Designing a nanobody against a Vibrionaceae DUF406 protein

The target is a DUF406 domain-containing protein from Vibrionaceae, possibly represented by a single domain. Its site is a mostly helical surface mixing acidic, polar and hydrophobic side chains.

Target sequence: MTIEKEEYQVCDACGVSAEMGFIIKENDDTADVKVFANGKDALEIELSNYLALAKEVNANYKVETTPVNADSTELTARIQFECSAEKLIFELRSRSLAK

Starting nanobody (VHH): EVQLVESGGGLVQPGRSLTLSCAASGFTVDVYNMGWYRQAPGKQRELVAAITILGTKLIDSVRGRFTISRDNAKNSIYLQMNSLRPEDTALYYCARGRFTGGGTSVADYWGQGTQVTVSS

Predicted starting complex, target first:
């Protein structure tokens, strides 16, 4: 068996990997993002940079965020891709957005 | 080659309106966060309005007076400026890329700017 790239094989088999769930953890395709700013508008501006990048990786990404309001100082988002390779690409490219 | 070309600036009286346009080339505006910054003499460049994947954002001093919009067919963004005040006088820049809500501009690409002067 050729083990070319674990992330590539998982990506090719995104649907198959989900069917084989005992091998692939659910969050292998999910990236966690935390941003800090004062207030909802500033937090969403920071998050929007990550979501624009996520869209470039896979336009069908899904995102969940913690609720935020005018007094919030942080926001956590979970960005779900279709495979672990997409998650890895997003995490590598998003390093320039951190701190 | 990415280019952003602003237009629509000018000299206007307080209380009047202007529409700024930013024509983009080398990319499609609907894929990126886009926005308007302004720089008054002696001040740092500040974010005025952004159209992001999460919706439009405006700074407090222009909320209710300015509107940002995107026209994908013309590959352009616009800043509608109503009820202009002398303190809105600045060089207005179109920008693409990363924006910060807190101050320092980090956008990837900038236009040349279009001057807006509000004076009696």
């Amino acid at each position: 068996m050729t083990i070319e790239k674990e992330e590539y094989q998982v990506c090719d088999a995104c649907g198959v990997s989900a069917e084989m769930g005992f091998i692939i953890k659910e969050n292998d395709d999910t990236a966690d993002v935390k941003v800090f700013a004062n207030g909802k508008d500033a937090l969403e501006i920071e998050l929007s940079n990550y979501l624009a990048l996520a869209k470039e990786v896979n336009a069908n990404y899904k995102v969940e965020t913690t609720p935020v309001n005018a007094d919030s100082t942080e926001l956590t988002a979970r960005i779900q891709f279709e495979c672990s390779a997409e998650k890895l690409i997003f995490e590598l490219r998003s390093r320039s957005l951190a701190k | 080659e990415v280019q952003l070309v602003e237009s629509g600036g000018g000299l206007v009286q307080p209380g009047r309106s202007l529409t700024l346009s930013c024509a983009a080339s080398g990319f499609t505006v609907d894929v990126y966060n886009m926005g308007w910054y302004r720089q008054a003499p002696g001040k740092q460049r500040e974010l005025v309005a952004a159209i992001t994947i999460l919706g439009t954002k405006l700074i407090d001093s222009v909320r209710g007076r300015f509107t940002i919009s995107r026209d994908n067919a013309k590959n352009s963004i616009y800043l509608q400026m109503n009820s202009l005040r002398p303190e809105d006088t600045a060089l207005y820049y179109c920008a693409r890329g990363r924006f910060t809500g807190g101050g320092t501009s980090v956008a990837d690409y900038w236009g040349q700017g279009t001057q807006v002067t509000v004076s009696s």

All structures and binding outcomes here are computed predictions, not experimental measurements. Numbering runs sequentially along each chain, without an antibody scheme.

Initially, the binder's Asn33, in CDR1, hydrogen-bonds to target Ser48. In CDR2, Thr52, Ile53 and Leu54 gather around that serine, the latter two also reaching target Leu51. Binder Lys57 forms salt bridges with target Asp41 and Glu44, and framework Arg63 also pairs with Asp41. In CDR3, Arg98 and Phe99 meet target Asn49. Each candidate is made from, and compared with, the best design so far, called the incumbent. All replacements are in the binder.

1. What does p.Ile53Phe/p.Phe99Gln do? It is predicted to weaken binding greatly. Binder Ile53 rests against target Ser48, Leu51 and Lys55, where a rigid ring may fit poorly, while Phe99 hydrogen-bonds to target Asn49 through its backbone. The candidate has no reliable modelled placement, and neither replacement can be blamed alone.

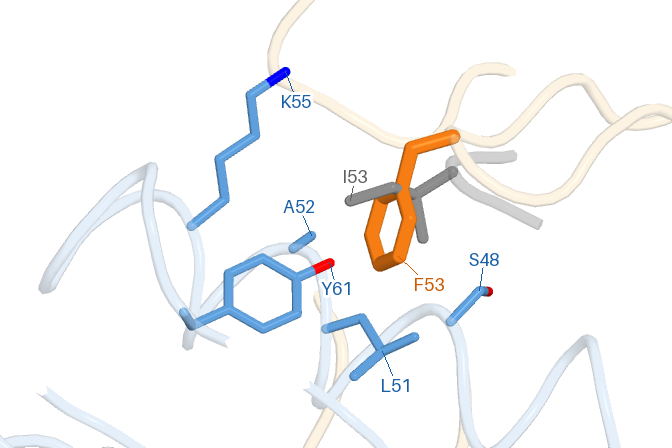
Close-up of p.Ile53Phe, old side chain gray and new orange, with target Ser48, Leu51 and Lys55 in blue. In every panel, a dashed line is a polar contact in that particular model; the discussion ignores those that don't recur across predictions.

2. How does p.Ile53Arg/p.Leu54Arg/p.Gly101Tyr fare? Predicted binding is sharply reduced. Binder Ile53 and Leu54 share target Leu51, and Leu54 also covers target Leu47, so two adjacent charges may suit this hydrophobic patch badly. Tyrosine adds bulk where CDR3 only grazes target Ala42, Ile45 and Glu46. The new contacts are uncertain.

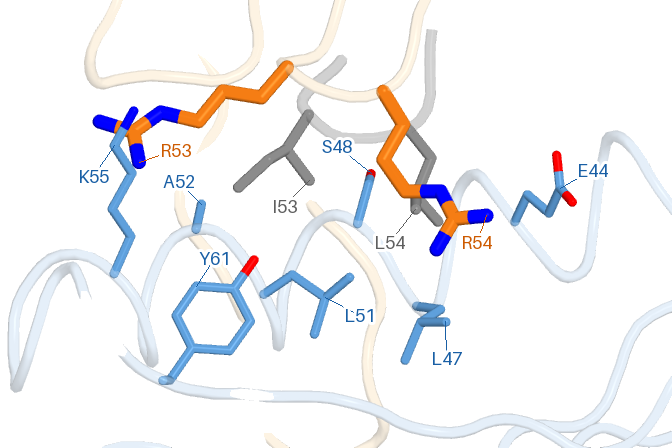
The p.Ile53Arg/p.Leu54Arg replacements beside target Glu44, Leu47, Ser48 and Leu51.

3. What follows from p.Gly55Lys/p.Thr100Ser? The pair is expected to enhance affinity and is carried forward. In CDR2, Gly55 has no lasting contact, whereas lysine forms salt bridges with target Asp41 and Glu44. In CDR3, serine turns a passing contact with target Glu46 into a hydrogen bond. Either could explain the gain. Elsewhere, binder Val31 gains contact with target Lys55 and binder Tyr32 with target Glu56, while a few contacts with target Ser48 and Lys55 lapse.

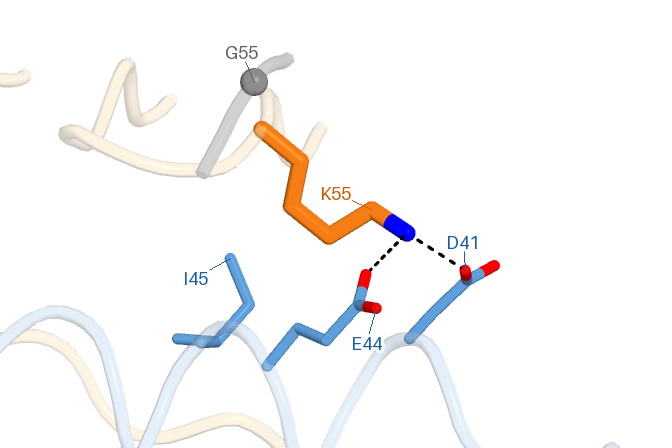
The p.Gly55Lys replacement with target Asp41, Glu44 and Ile45.

4. Does p.Tyr32Ala/p.Gly97Pro/p.Gly102Asp help or hurt? It is expected to reduce affinity severely. Alanine cannot supply the hydrogen bond from binder Tyr32 to target Glu56. In CDR3, proline constrains the backbone near target Asn49, and aspartate brings a like charge toward target Glu46. Each might contribute, but no dependable binding geometry emerges.

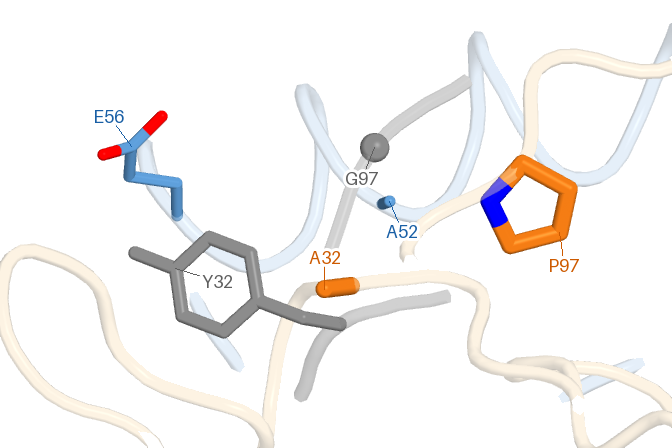
View of p.Tyr32Ala/p.Gly97Pro with target Ala52 and Glu56.

5. How does p.Ile53Leu/p.Lys55Ser/p.Gly102Asp compare with the incumbent? Predicted binding is reduced. Leucine reshapes a side chain lying against target Leu51 and Ala52, serine cannot form the salt bridges to target Asp41 and Glu44, and aspartate again neighbors target Glu46. A poorer charge match is plausible, though the docking is uncertain.

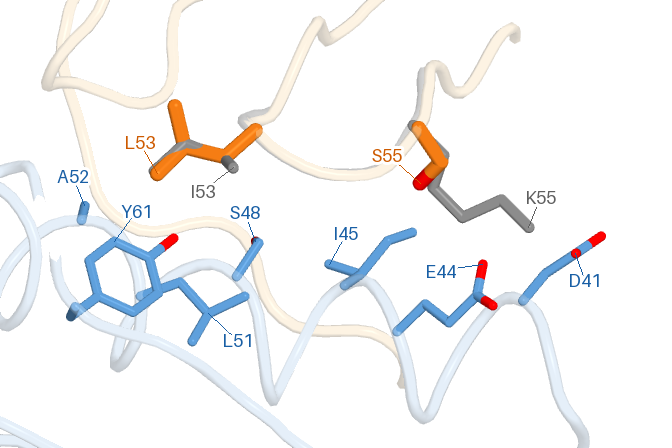
View of p.Ile53Leu/p.Lys55Ser with target Asp41, Glu44, Leu51 and Ala52.

6. What happens with p.Arg98Phe/p.Phe99Pro in CDR3? It is predicted to weaken binding markedly. Binder Arg98 lies against target Asn49 and Leu97, and the Phe99 backbone bonds to that asparagine. Proline restricts the backbone and lacks an amide hydrogen, so it may disrupt this arrangement, as might the new ring. The resulting complex is unresolved.

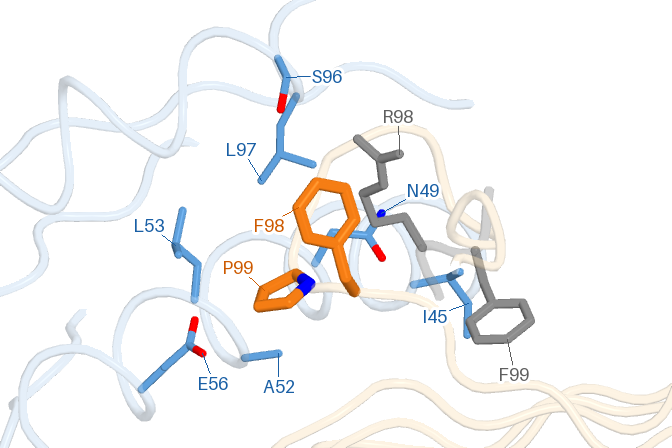
The p.Arg98Phe/p.Phe99Pro replacements near target Asn49, Ser96 and Leu97.

7. What is the effect of p.Lys55Tyr/p.Phe99Tyr? Predicted binding falls steeply. Tyrosine at binder position 55 offers no positive charge to target Asp41 and Glu44, a likely cost. Position 99, whose backbone meets target Asn49, gains only a hydroxyl, but without a trustworthy structure even that cannot be assumed harmless.

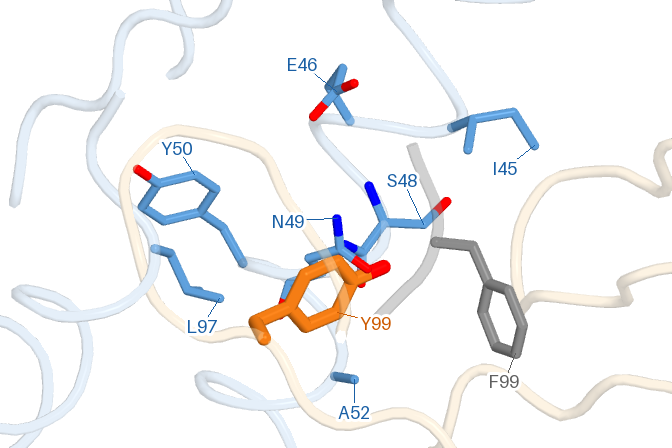
Close-up of p.Phe99Tyr with target Ile45, Glu46 and Asn49.

8. Where does p.Lys55Arg/p.Ser100Asn lead? It is expected to reduce affinity greatly. Arginine keeps the charge facing target Asp41 and Glu44, and asparagine could in principle replace serine's hydrogen bond to target Glu46, yet the binder finds no convincing placement. Length and shape may therefore matter at one or both positions.

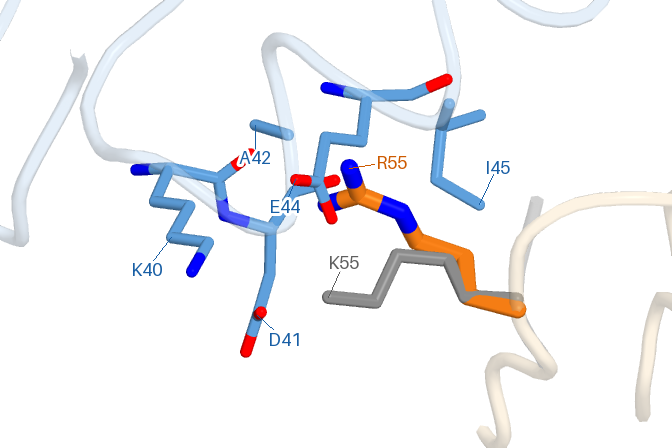
The p.Lys55Arg replacement beside target Lys40, Asp41 and Glu44.

9. What comes of p.Asn33Thr/p.Gly101Phe? Predicted binding is much reduced. In the incumbent, Asn33 hydrogen-bonds to target Asn49 and the Ser48 backbone, while the binder's Gly101 backbone bonds to target Glu46. Threonine may be too short for the first role, and phenylalanine may distort the loop, although the new geometry is unclear.

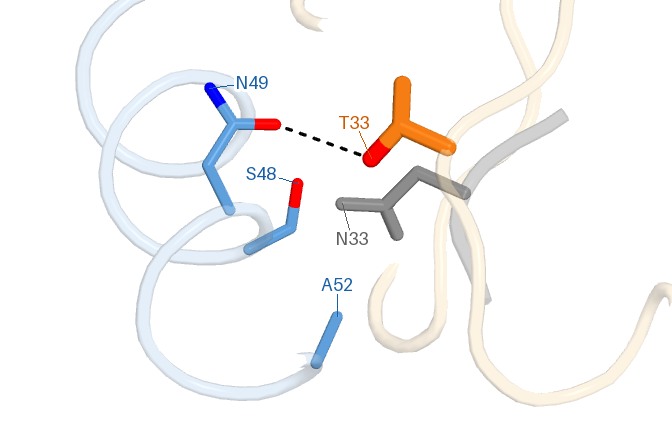
View of p.Asn33Thr with target Ser48, Asn49 and Ala52.

10. How does binding respond to p.Asn33Ile/p.Ser100Gly/p.Gly101Asp? It is predicted to weaken drastically. Isoleucine and glycine remove side chains that hydrogen-bond to target Ser48, Asn49 and Glu46, and aspartate puts an acid beside that glutamate. Damage to this polar network is a reasonable inference, with no firm model to confirm it.

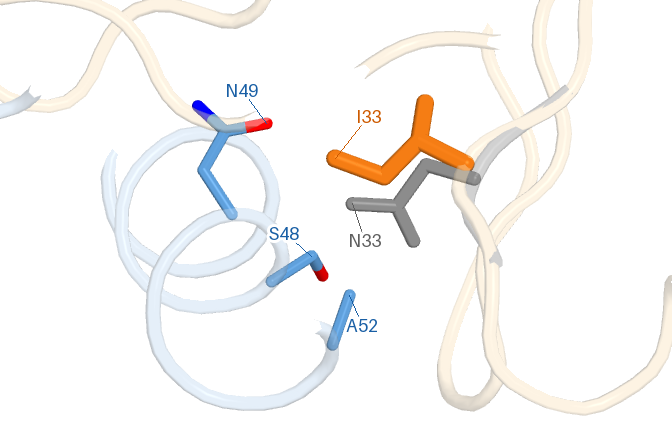
Close-up of p.Asn33Ile with target Ser48, Asn49 and Ala52.

11. What does p.Lys55Leu/p.Arg98Tyr change? Expected affinity drops substantially. Leucine cannot make salt bridges with target Asp41 and Glu44, and tyrosine substitutes a stiff ring for the flexible chain along target Asn49 and Leu97. Losing two positive charges may be costly against an acidic target, though the new contacts remain unknown.

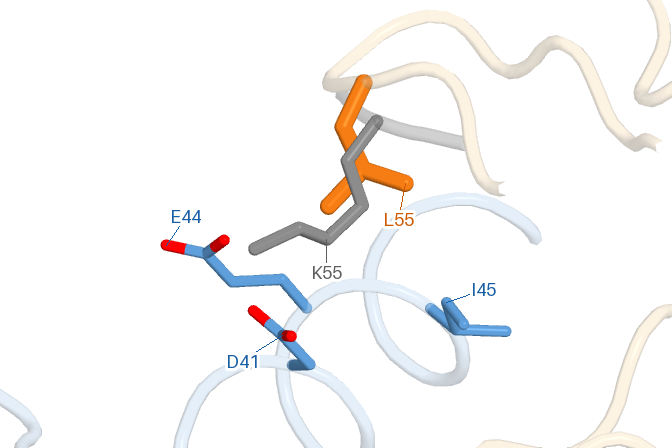
The p.Lys55Leu replacement near target Asp41, Glu44 and Ile45.

12. Does p.Lys57Ile/p.Val106Ile matter? It is predicted to weaken binding severely, leaving no clear binding mode. In this incumbent Lys57 merely brushes target Ile45, and Val106, in CDR3, has no persistent target contact. The contacts do not explain this result.

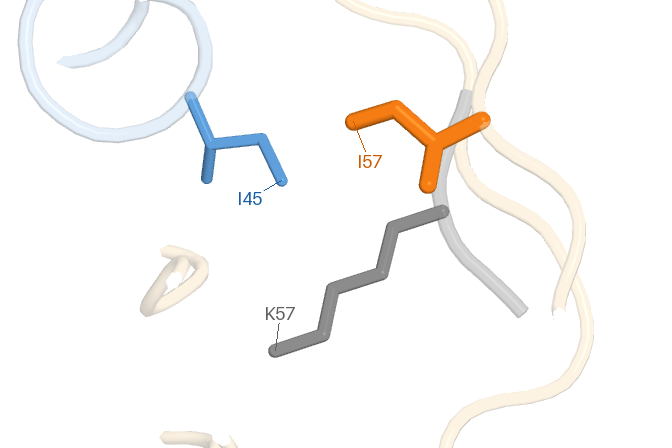
View of p.Lys57Ile with target Ile45.

13. How does p.Asn33Gln/p.Lys55Thr turn out? Predicted binding is greatly reduced. Glutamine retains the amide that meets target Ser48 and Asn49, but its extra carbon may misplace it. Threonine gives up the charge pairing with target Asp41 and Glu44. The placement is doubtful, and the two effects cannot be separated.

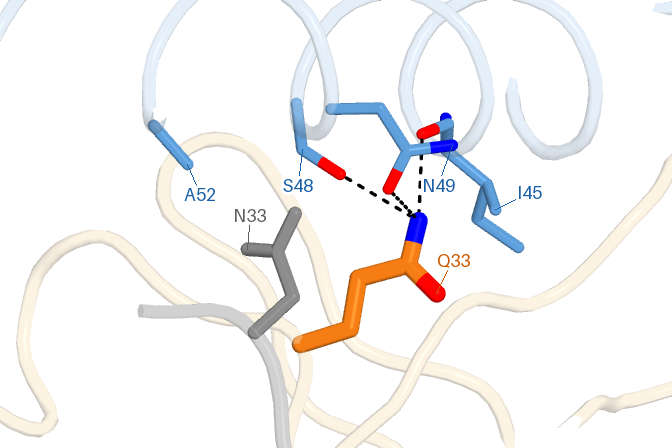
The p.Asn33Gln replacement with target Ile45, Ser48 and Asn49.

14. What results from p.Lys57Arg/p.Ser100Arg/p.Gly101Asn? The set is expected to reduce affinity sharply. Binder Lys57 only skims target Ile45, but Ser100 and Gly101 both hydrogen-bond to target Glu46. Larger residues may spoil that close approach despite arginine's complementary charge, though no credible complex shows this.

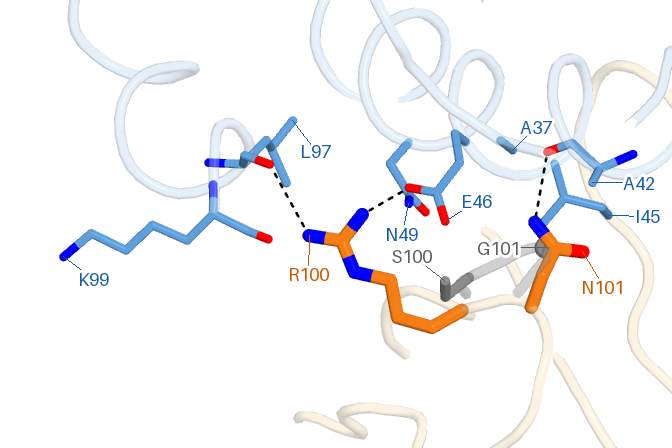
Close-up of p.Ser100Arg/p.Gly101Asn with target Ile45, Glu46 and Asn49.

15. What about p.Leu54Asn/p.Lys55Val/p.Arg98Asn? Predicted binding is far weaker. The replacements put a polar group opposite target Leu47 and Leu51, remove the charge facing target Asp41 and Glu44, and shorten the chain reaching target Asn49 and Leu97. Any of these could explain why the binder no longer docks reliably.

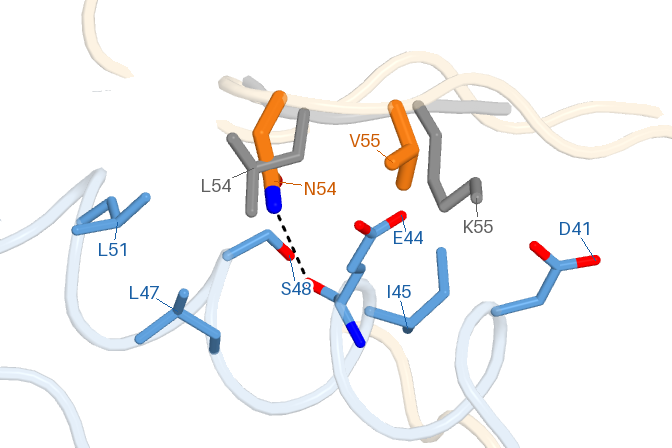
View of p.Leu54Asn/p.Lys55Val with target Asp41, Glu44, Leu47 and Leu51.

16. How does p.Phe27Trp/p.Thr28Asp/p.Gly102Asn fare? Predicted binding is improved, and this candidate becomes the incumbent. Where binder Gly102 only grazes target Glu46, asparagine rests against target loop residues Ala37 and Asn38 and hydrogen-bonds to the latter's backbone. CDR1 positions 27 and 28 have no stable target contact before or after, but nearby Asp30 gains a salt bridge and a backbone hydrogen bond to target Lys55. The benefit could come from either binder loop.

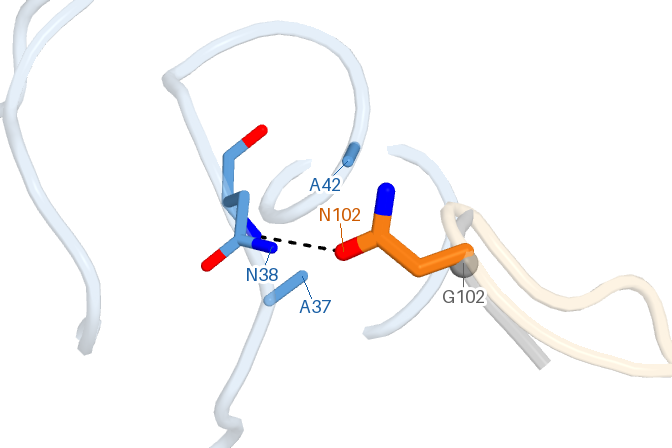
The p.Gly102Asn replacement beside target Ala37, Asn38 and Ala42.

17. What does p.Ile53Arg/p.Ala107Val do? It is predicted to strengthen binding, and both replacements are kept. Arginine retains isoleucine's contacts with target Leu51 and Ala52, plausibly through its hydrocarbon stem, and adds packing and a backbone hydrogen bond to target Ser48, despite the like charge of target Lys55 nearby. CDR3 position 107 still makes no lasting contact, though an indirect contribution is possible. Binder Lys57 settles against target Ile45, while binder Asp30 loses its backbone bond. Arg53 also appears in candidate 2, so that loss probably reflects its companion replacements or the earlier background.

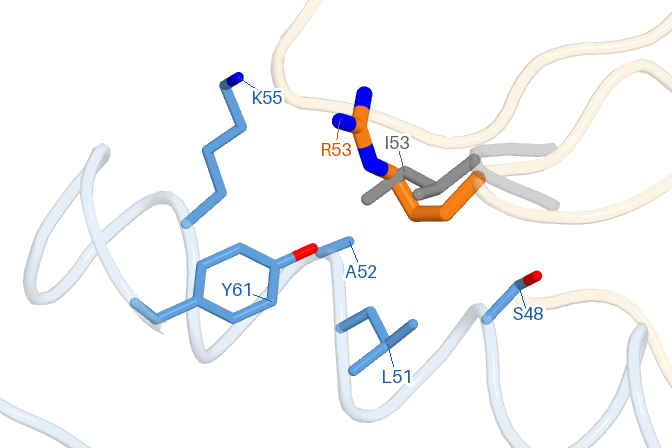
Close-up of p.Ile53Arg with target Ser48, Leu51, Ala52 and Lys55.

Candidate 17 is the best design overall and is predicted to bind far better than the start. It carries p.Phe27Trp/p.Thr28Asp/p.Ile53Arg/p.Gly55Lys/p.Thr100Ser/p.Gly102Asn/p.Ala107Val, and its interface is modelled with confidence.

Final sequence: EVQLVESGGGLVQPGRSLTLSCAASGWDVDVYNMGWYRQAPGKQRELVAAITRLKTKLIDSVRGRFTISRDNAKNSIYLQMNSLRPEDTALYYCARGRFSGNGTSVVDYWGQGTQVTVSS

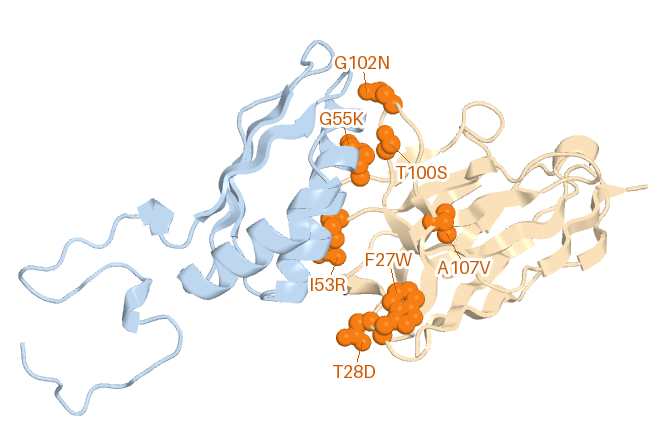
The final complex, target pale blue and binder pale orange, with side chains that differ from the start as orange spheres.

The predictions favor a binder that follows the changing chemistry of the helical site. At the acidic end, they favor binder Lys55 opposite target Asp41 and Glu44, small Ser100 and Gly101 beside target Glu46, and the Asn102 amide reaching target Asn38. Centrally, they favor binder Asn33 and Thr52 hydrogen-bonding to target Ser48, with Asn33, the long Arg98 side chain and the Phe99 backbone engaging target Asn49. Hydrophobic binder Leu54 covers target Leu47 and Leu51, and position 53 accommodates isoleucine or arginine. At the other end, binder Asp30 pairs with target Lys55, and binder Tyr32 hydrogen-bonds to target Glu56.

The predictions disfavor candidates that replace binder Asn33, Lys55, Lys57, Arg98 or Phe99, make position 54 polar, enlarge positions 100 and 101, put acids near target Glu46, or introduce proline into CDR3. Because every candidate combines replacements, these preferences for individual positions remain inferences.